Client: The target is the HigA family addiction module antitoxin from Aminobacterium sp. MB27-C1.

Target sequence: MSNRKEKNMCKIEYDNILAFHPGFYLKELIEDMEITQDEFAKRLDISSKHLSEILSGKASVHEDVAMKLATVLGTSAGLWLNLQAKYNEKCEVIRSDRAELTSPQI

Starting nanobody, numbered sequentially: DVQLQASGGGSVQAGGSLRLSCVASQNISRYSLLGWYRQVPGSQRERVALILDNLPLYAGSVEGRFTISRDNAKNSIYLQMNNLKPEDSAVYYCRALSGGSYWGQGTQVTVSS

Folding the sequences together gives this model.
């Protein structure tokens, strides 16, 4: 048991905190476009493995992918960067709460 | 899962405005993707506007004319439609995209030239 995962990395729920990775939104959009993930990766000009890691929440969306998403989807790059930042912030809150519950107060 | 009820459609002359409302049976804060779709008979349903968290995304044909918003306290999402054109005539549906969405009844929007 080397690495325990509690939930889908794209959607994490802990207590009353919900964290959505950009991959969660992308997965919904790809399904709505009725294309394969491999075809979407080709349009983005990234590897299918890299896209799969984003869609599962294992890889972050950085500026290069955000710009490619903006081009392919007709959004701003900032939208994707903001979604990633919000996910990271909520994940840090979750980690801090877990550490506090297992450690002495102050 | 969630029940969605859209309203606010009607008939208006070109250049006019309408505001659509969609009330959810559950707390919409648990849904990350909410939006409006439209369909003309015989055509595919098309995406009009989405809210990804608090960030709106619009179809190019409506950008600058339509505004999507949400009110978590009222479990509602809205679509403000300004400068309406005859090609905006359709049945409008709201949707929650994260699991179990129900397309329900739509609300008819008819724009006369």
């Amino acid at each position: 048991m080397s690495n325990r995962k509690e939930k889908n990395m794209c959607k994490i729920e802990y207590d009353n905190i919900l964290a959505f990775h950009p991959g969660f939104y992308l997965k919904e959009l790809i399904e709505d476009m009725e294309i394969t993930q491999d075809e979407f990766a080709k349009r983005l000009d990234i590897s299918s493995k890299h896209l799969s890691e984003i869609l599962s929440g294992k890889a972050s969306v950085h500026e290069d992918v955000a710009m490619k998403l903006a081009t392919v989807l007709g959004t701003s790059a900032g939208l994707w960067l903001n979604l990633q930042a919000k996910y990271n912030e909520k994940c840090e809150v979750i980690r801090s709460d877990r550490a506090e519950l297992t450690s002495p107060q102050i | 899962d969630v029940q969605l009820q859209a309203s606010g459609g009607g008939s208006v002359q070109a250049g006019g405005s309408l505001r659509l409302s969609c009330v959810a049976s559950q707390n919409i804060s648990r849904y990350s993707l909410l939006g409006w779709y439209r369909q003309v008979p015989g055509s595919q349903r098309e995406r009009v506007a989405l809210i990804l968290d608090n960030l709106p995304l619009y179809a190019g044909s409506v950008e600058g004319r339509f505004t999507i918003s949400r009110d978590n306290a009222k479990n509602s999402i809205y679509l403000q439609m300004n400068n309406l054109k005859p090609e905006d005539s359709a049945v409008y549906y709201c949707r929650a995209l994260s699991g179990g969405s129900y397309w329900g009844q739509g609300t008819q929007v008819t724009v006369s030239s």

Consultant: Every structure and effect on binding here is a computed prediction, not a measurement.

Client: What do the binder replacements L50T and L55F do?

Consultant: Predicted binding is about the same, so the starting design remains the incumbent. Both sit in CDR2. Thr50 gives up a marginal contact with target Leu29, while Phe55 keeps target Leu79 and also reaches Thr75.

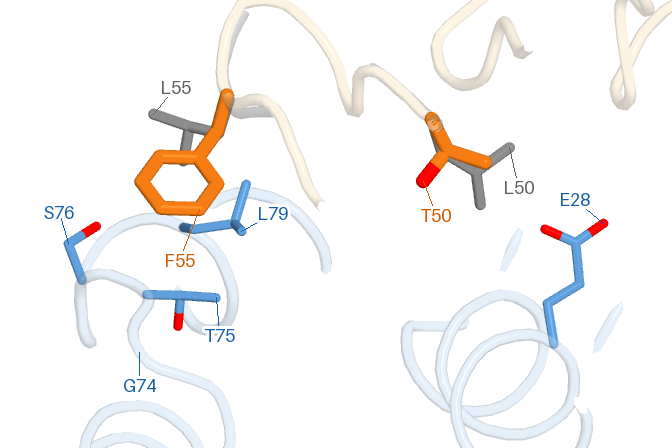
L50T and L55F near target Glu28, Thr75 and Leu79, with the old binder laid onto the new pose (old side chains gray, new orange, target residues blue). Here and below, any dashes link polar atoms that lie close in one sampled model; some don't hold up in repeat predictions, and the text doesn't count them.

Client: How about L33I with G99L?

Consultant: This candidate is predicted to bind far better and becomes the incumbent. In CDR1, Ile33 keeps leucine's contact with target Tyr25 and adds Leu29. Position 99 in CDR3 has no steady contact before or after. The pose shifts, letting binder Ser32 hydrogen-bond to target Glu28 and binder Leu97 rest against target Asp32. Branched isoleucine may fit this helix better, but neither replacement can be credited alone.

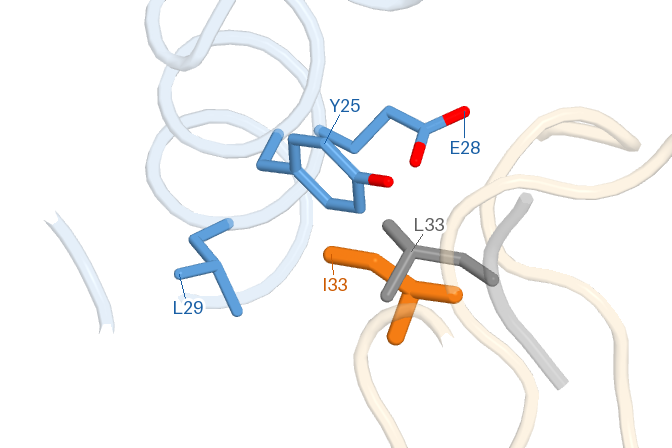
L33I beside target Tyr25, Glu28 and Leu29.

Client: And L97R in CDR3?

Consultant: It is predicted to weaken binding greatly and is dropped. Leu97 lies against target Glu28 and Asp32, so arginine might seem a natural partner, yet the candidate has no reliable pose. Perhaps the spot needs compact nonpolar packing despite the nearby acids.

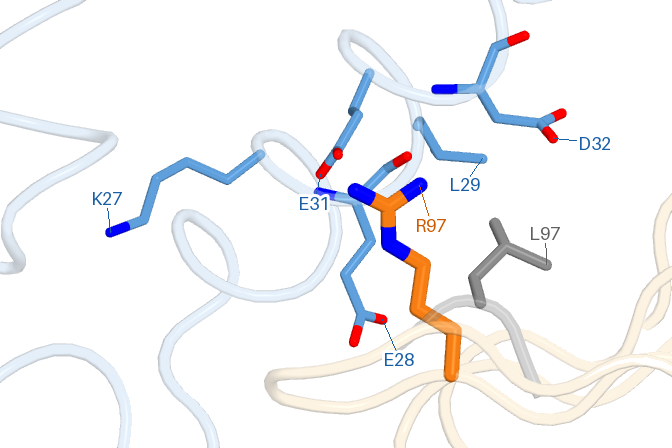
L97R laid onto the earlier pose, near target Glu28, Glu31 and Asp32.

Client: What happens with R30E and R95Y?

Consultant: The candidate is expected to be a much weaker binder, so both arginines stay. Arg30 in CDR1 forms a salt bridge with target Glu13, and Arg95 in CDR3 forms one with target Asp32. Neither new residue holds a steady contact, and the binder sits differently. Removing two positive charges that face acids is a plausible cause.

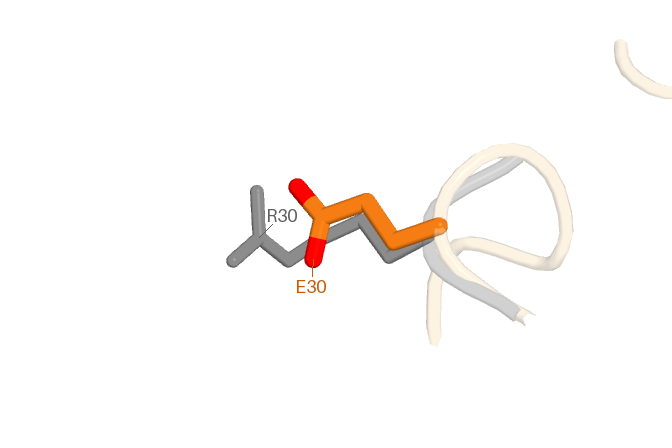
R30E, with the old binder laid onto the new pose and no target residue close enough to draw.

Client: What about L55S with S98G?

Consultant: The pair is predicted to strengthen binding and is carried forward. Ser55 only grazes target Leu79, where leucine packed, and the backbone hydrogen bond from position 98 moves from target Glu28 to Lys11. In the shifted pose, binder Ile33 trades target Leu29 for Phe24 and Glu28, binder Leu57 picks up Leu29, and binder Ser32 loses Phe24 and its bond to Glu28. Glycine's flexibility may let CDR3 resettle, though the two effects cannot be separated.

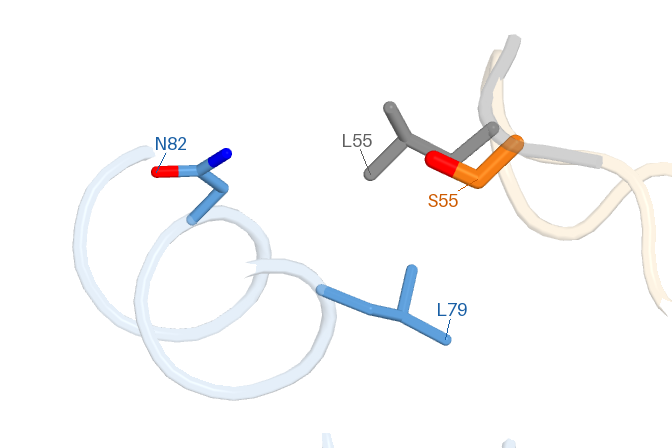
L55S beside target Leu79 and Asn82.

Client: How do I33F and L97F fare?

Consultant: They are far inferior by the score and are not kept. Ile33 touches target Phe24, Tyr25 and Glu28, whereas Phe33 reaches only Leu29. Position 97 exchanges target Phe24 and Glu28 for Tyr25. The pose moves, and binder Arg30, Ser32 and Leu52 each lose packing, suggesting that two rings together are too bulky here.

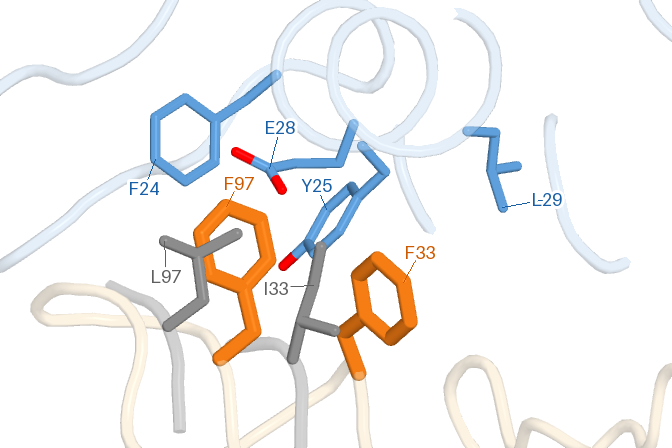
I33F and L97F with target Phe24, Tyr25, Glu28 and Leu29.

Client: What does S32A do in CDR1?

Consultant: This candidate is expected to be a stronger binder and takes over as incumbent. Ala32 retains serine's contacts with target Phe20 and Tyr25 and adds Phe24. A methyl group probably suits this aromatic cluster better than a hydroxyl, which is costly to bury without a partner.

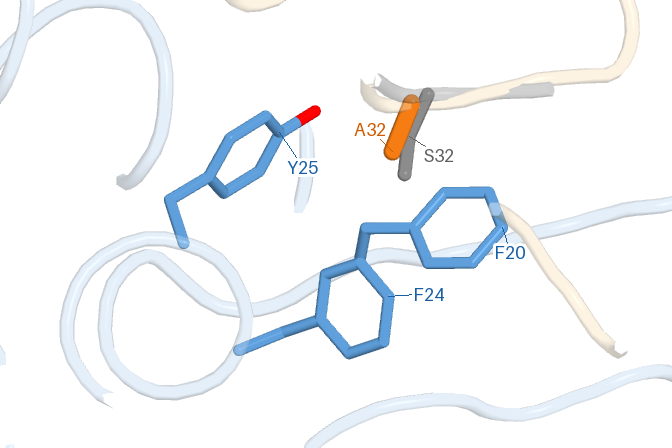
S32A among target Phe20, Phe24 and Tyr25.

Client: And D53E with L57F, both in CDR2?

Consultant: They are predicted to weaken binding sharply, so the incumbent stands. Asp53 lies against target Leu83 and Lys86, forming a salt bridge with the lysine. Glu53 keeps the bridge and Leu83 and adds a hydrogen bond to target Tyr25, but no longer packs against Lys86. Position 57 moves from target Leu29 to Thr75. These modest exchanges do not clearly explain so large a loss.

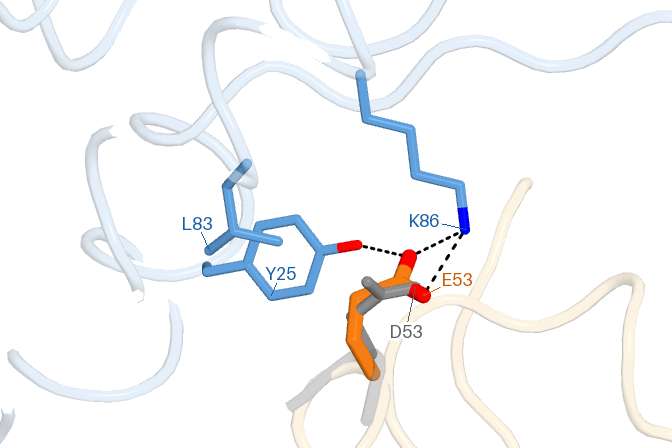
D53E with target Tyr25, Leu83 and Lys86.

Client: What about R95Y by itself?

Consultant: It is predicted to bind worse and is set aside. In the incumbent, Arg95 forms a salt bridge with target Glu28. Tyr95 packs against that glutamate and hydrogen-bonds to it, and binder Tyr37 adds another hydrogen bond. Neutral contacts apparently do not make up for a positive side chain near this acidic stretch.

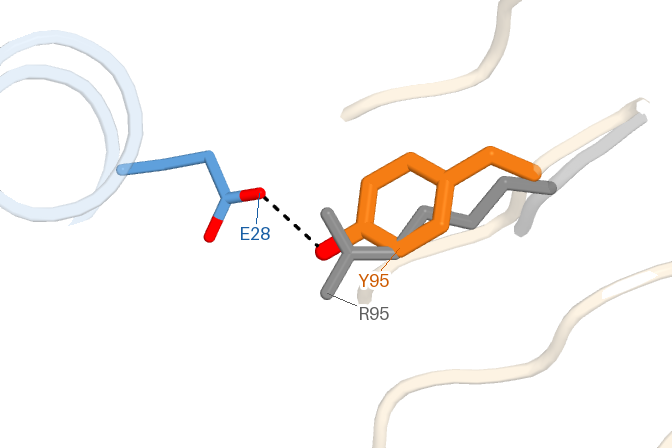
R95Y beside target Glu28.

Client: How does N54D compare?

Consultant: It is about level by the score, so Asn54 stays. This CDR2 asparagine has no steady contact, while aspartate forms a salt bridge with target Lys86. Binder Asp53 already pairs with that lysine, so a second acid may add little.

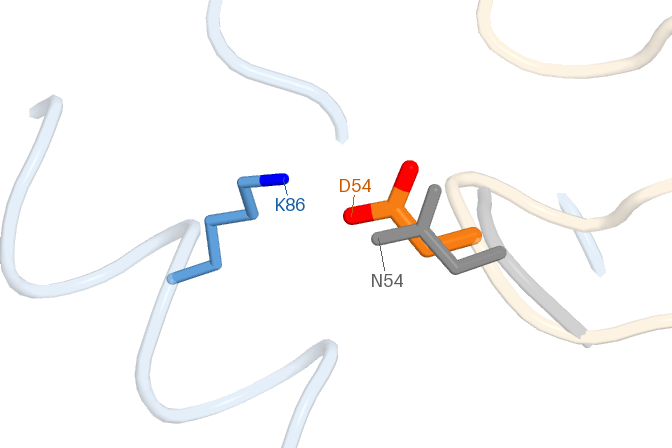
N54D beside target Lys86.

Client: And D53P next door?

Consultant: A much weaker binder is expected, and Asp53 is retained. Proline touches target Tyr25 and Leu83 but loses both the packing and the salt bridge with Lys86. It may also constrain the loop. Since the glutamate candidate keeps the bridge and still fares badly, albeit alongside L57F, geometry may matter as well as charge.

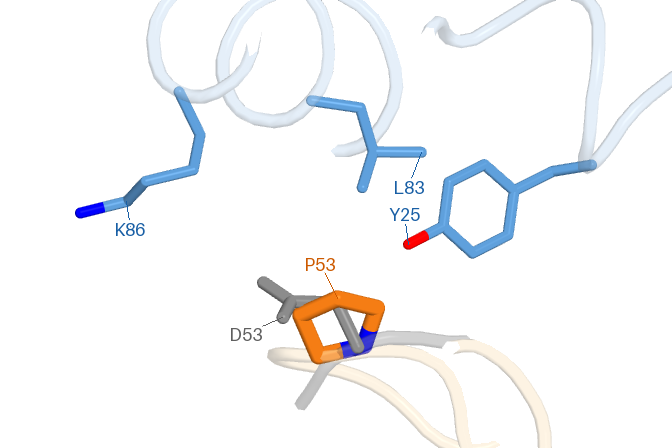
D53P with target Tyr25, Leu83 and Lys86.

Client: What comes of R30F?

Consultant: It is inferior by the score and is not adopted. Arg30 pairs with target Glu13 and lies against Leu18, while phenylalanine merely brushes Leu18 and Phe20. Arginine seems to suit this mixed patch by offering both a charged tip and a long aliphatic stem.

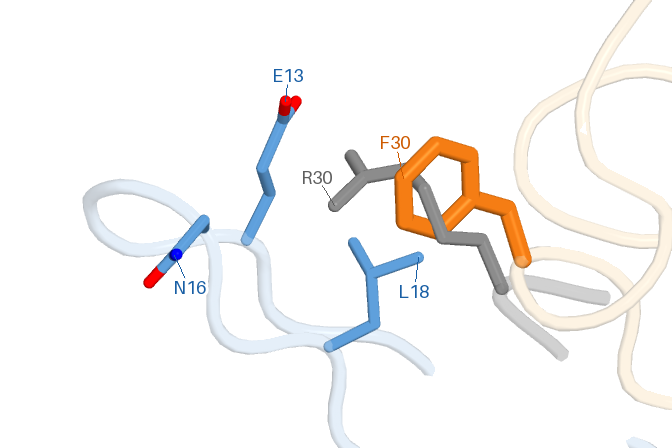
R30F near target Glu13, Asn16 and Leu18.

Client: How about I33V?

Consultant: That is predicted to weaken binding, so isoleucine remains. Ile33 contacts target Tyr25 and Glu28, but valine, one carbon smaller, keeps only Tyr25. Taken with the leucine and phenylalanine candidates, this suggests a narrow preference in size and shape.

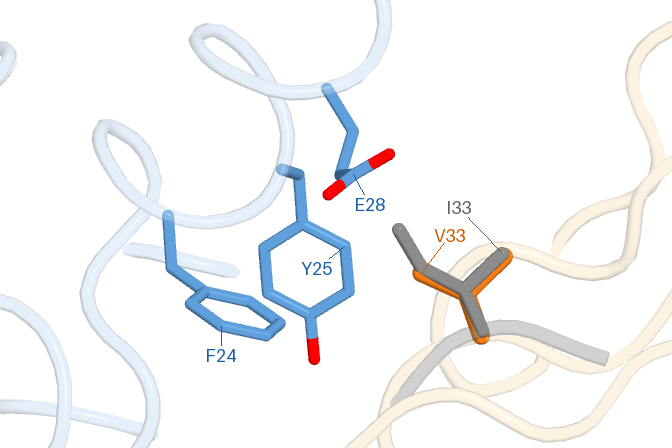
I33V with target Phe24, Tyr25 and Glu28.

Client: What do R30P and S55N do together?

Consultant: The candidate is predicted to bind worse, leaving the incumbent in place. Pro30 loses the bridge to target Glu13 and only skims Leu18 and Phe20, while Asn55 sits more closely against target Leu79 than serine does. Binder Tyr37 and Leu57 gain contacts with target Asp32 and Thr75 respectively, but framework Arg47 loses its bridge to Asp32. The result agrees with R30F, although S55N may contribute.

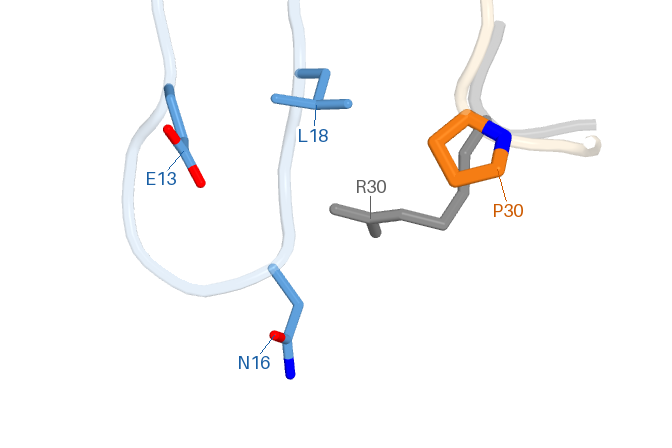
R30P near target Glu13, Asn16 and Leu18.

Client: And L99R?

Consultant: It is expected to give a weaker binder, so leucine stays. In the incumbent's pose, Leu99 rests on target Glu13 and Leu18, with a backbone hydrogen bond to Lys11. Arginine keeps all of these and adds a salt bridge to Glu13. However, binder Arg30 loses target Leu18, and binder Leu52 loses target Leu79. Two arginines may be competing for the same patch.

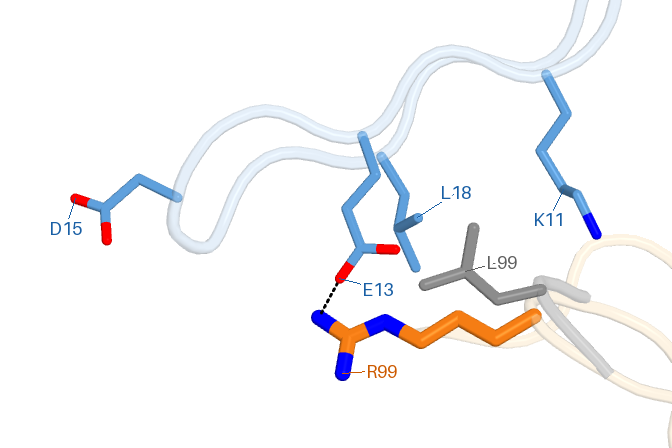
L99R with target Lys11, Glu13, Asp15 and Leu18.

Client: What does R95K do?

Consultant: Predicted binding hardly changes, and the incumbent keeps Arg95. Lysine loses the bridge to target Glu28 and has no steady contact. Binder Ile33 trades target Glu28 for Leu29, binder Tyr37 and Leu52 gain packing, and binder Leu57 and Leu97 lose some. The bridge itself thus looks dispensable. Positive charge or flexibility may be what separates lysine and arginine from tyrosine.

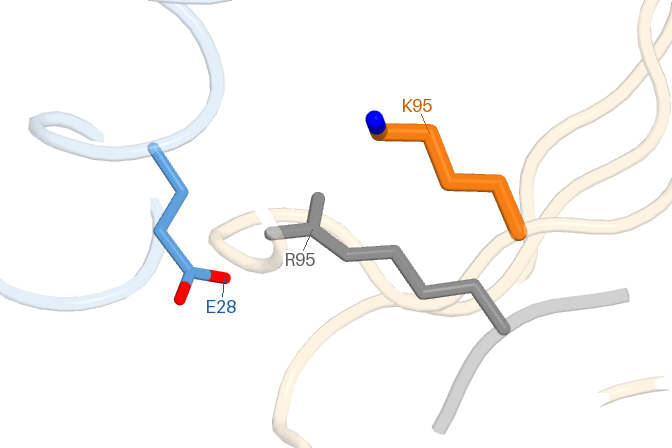
R95K beside target Glu28.

Client: How about L52G with L99R?

Consultant: This candidate is predicted to bind far worse and is discarded. Leu52 in CDR2 spans target Tyr25 and Leu79, and Leu99 contacts target Lys11, Glu13 and Leu18. With both replaced, no dependable pose emerges. L99R alone costs less, which suggests that removing the Leu52 side chain adds to the damage.

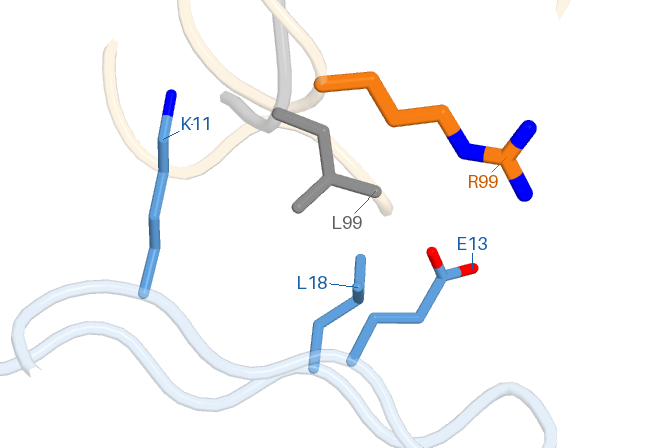
L99R laid onto the earlier pose, near target Lys11, Glu13 and Leu18.

Client: Which design is best overall?

Consultant: The incumbent carrying S32A, L33I, L55S, S98G and G99L. It is predicted to bind far better than the starting nanobody, and its interface is modelled with confidence.

Its sequence is: DVQLQASGGGSVQAGGSLRLSCVASQNISRYAILGWYRQVPGSQRERVALILDNSPLYAGSVEGRFTISRDNAKNSIYLQMNNLKPEDSAVYYCRALGLGSYWGQGTQVTVSS

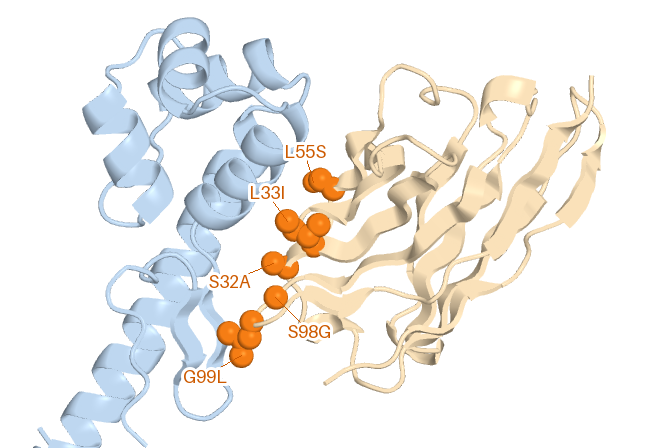
The whole final complex, with the target pale blue, the binder pale orange and side chains that differ from the start as orange spheres.

Client: What does this target want from a binder?

Consultant: The predictions favor compact aliphatic side chains against the target's Phe20, Phe24, Tyr25 and their neighbors. On the binder, that means a small alanine at 32, isoleucine at 33, and leucines at 52 and 97. Binder Leu57 covers target Leu29, and binder Leu99 covers target Leu18.

Around that core, they favor complementary charges: binder Arg30 with target Glu13, binder Asp53 with target Lys86, and arginine or lysine at binder position 95. Framework Arg47 also pairs with target Asp32, though no candidate replaces it. Binder position 54 accepts asparagine or aspartate.

On the binder, the predictions disfavor paired aromatic rings at 33 and 97, valine at 33, arginine at 97 or 99, tyrosine at 95, proline at 53, D53E combined with L57F, and losing Arg30 or, probably, Leu52. An extra salt bridge does not by itself improve predicted binding, so preserving the close nonpolar fit appears to matter more than adding charge pairs.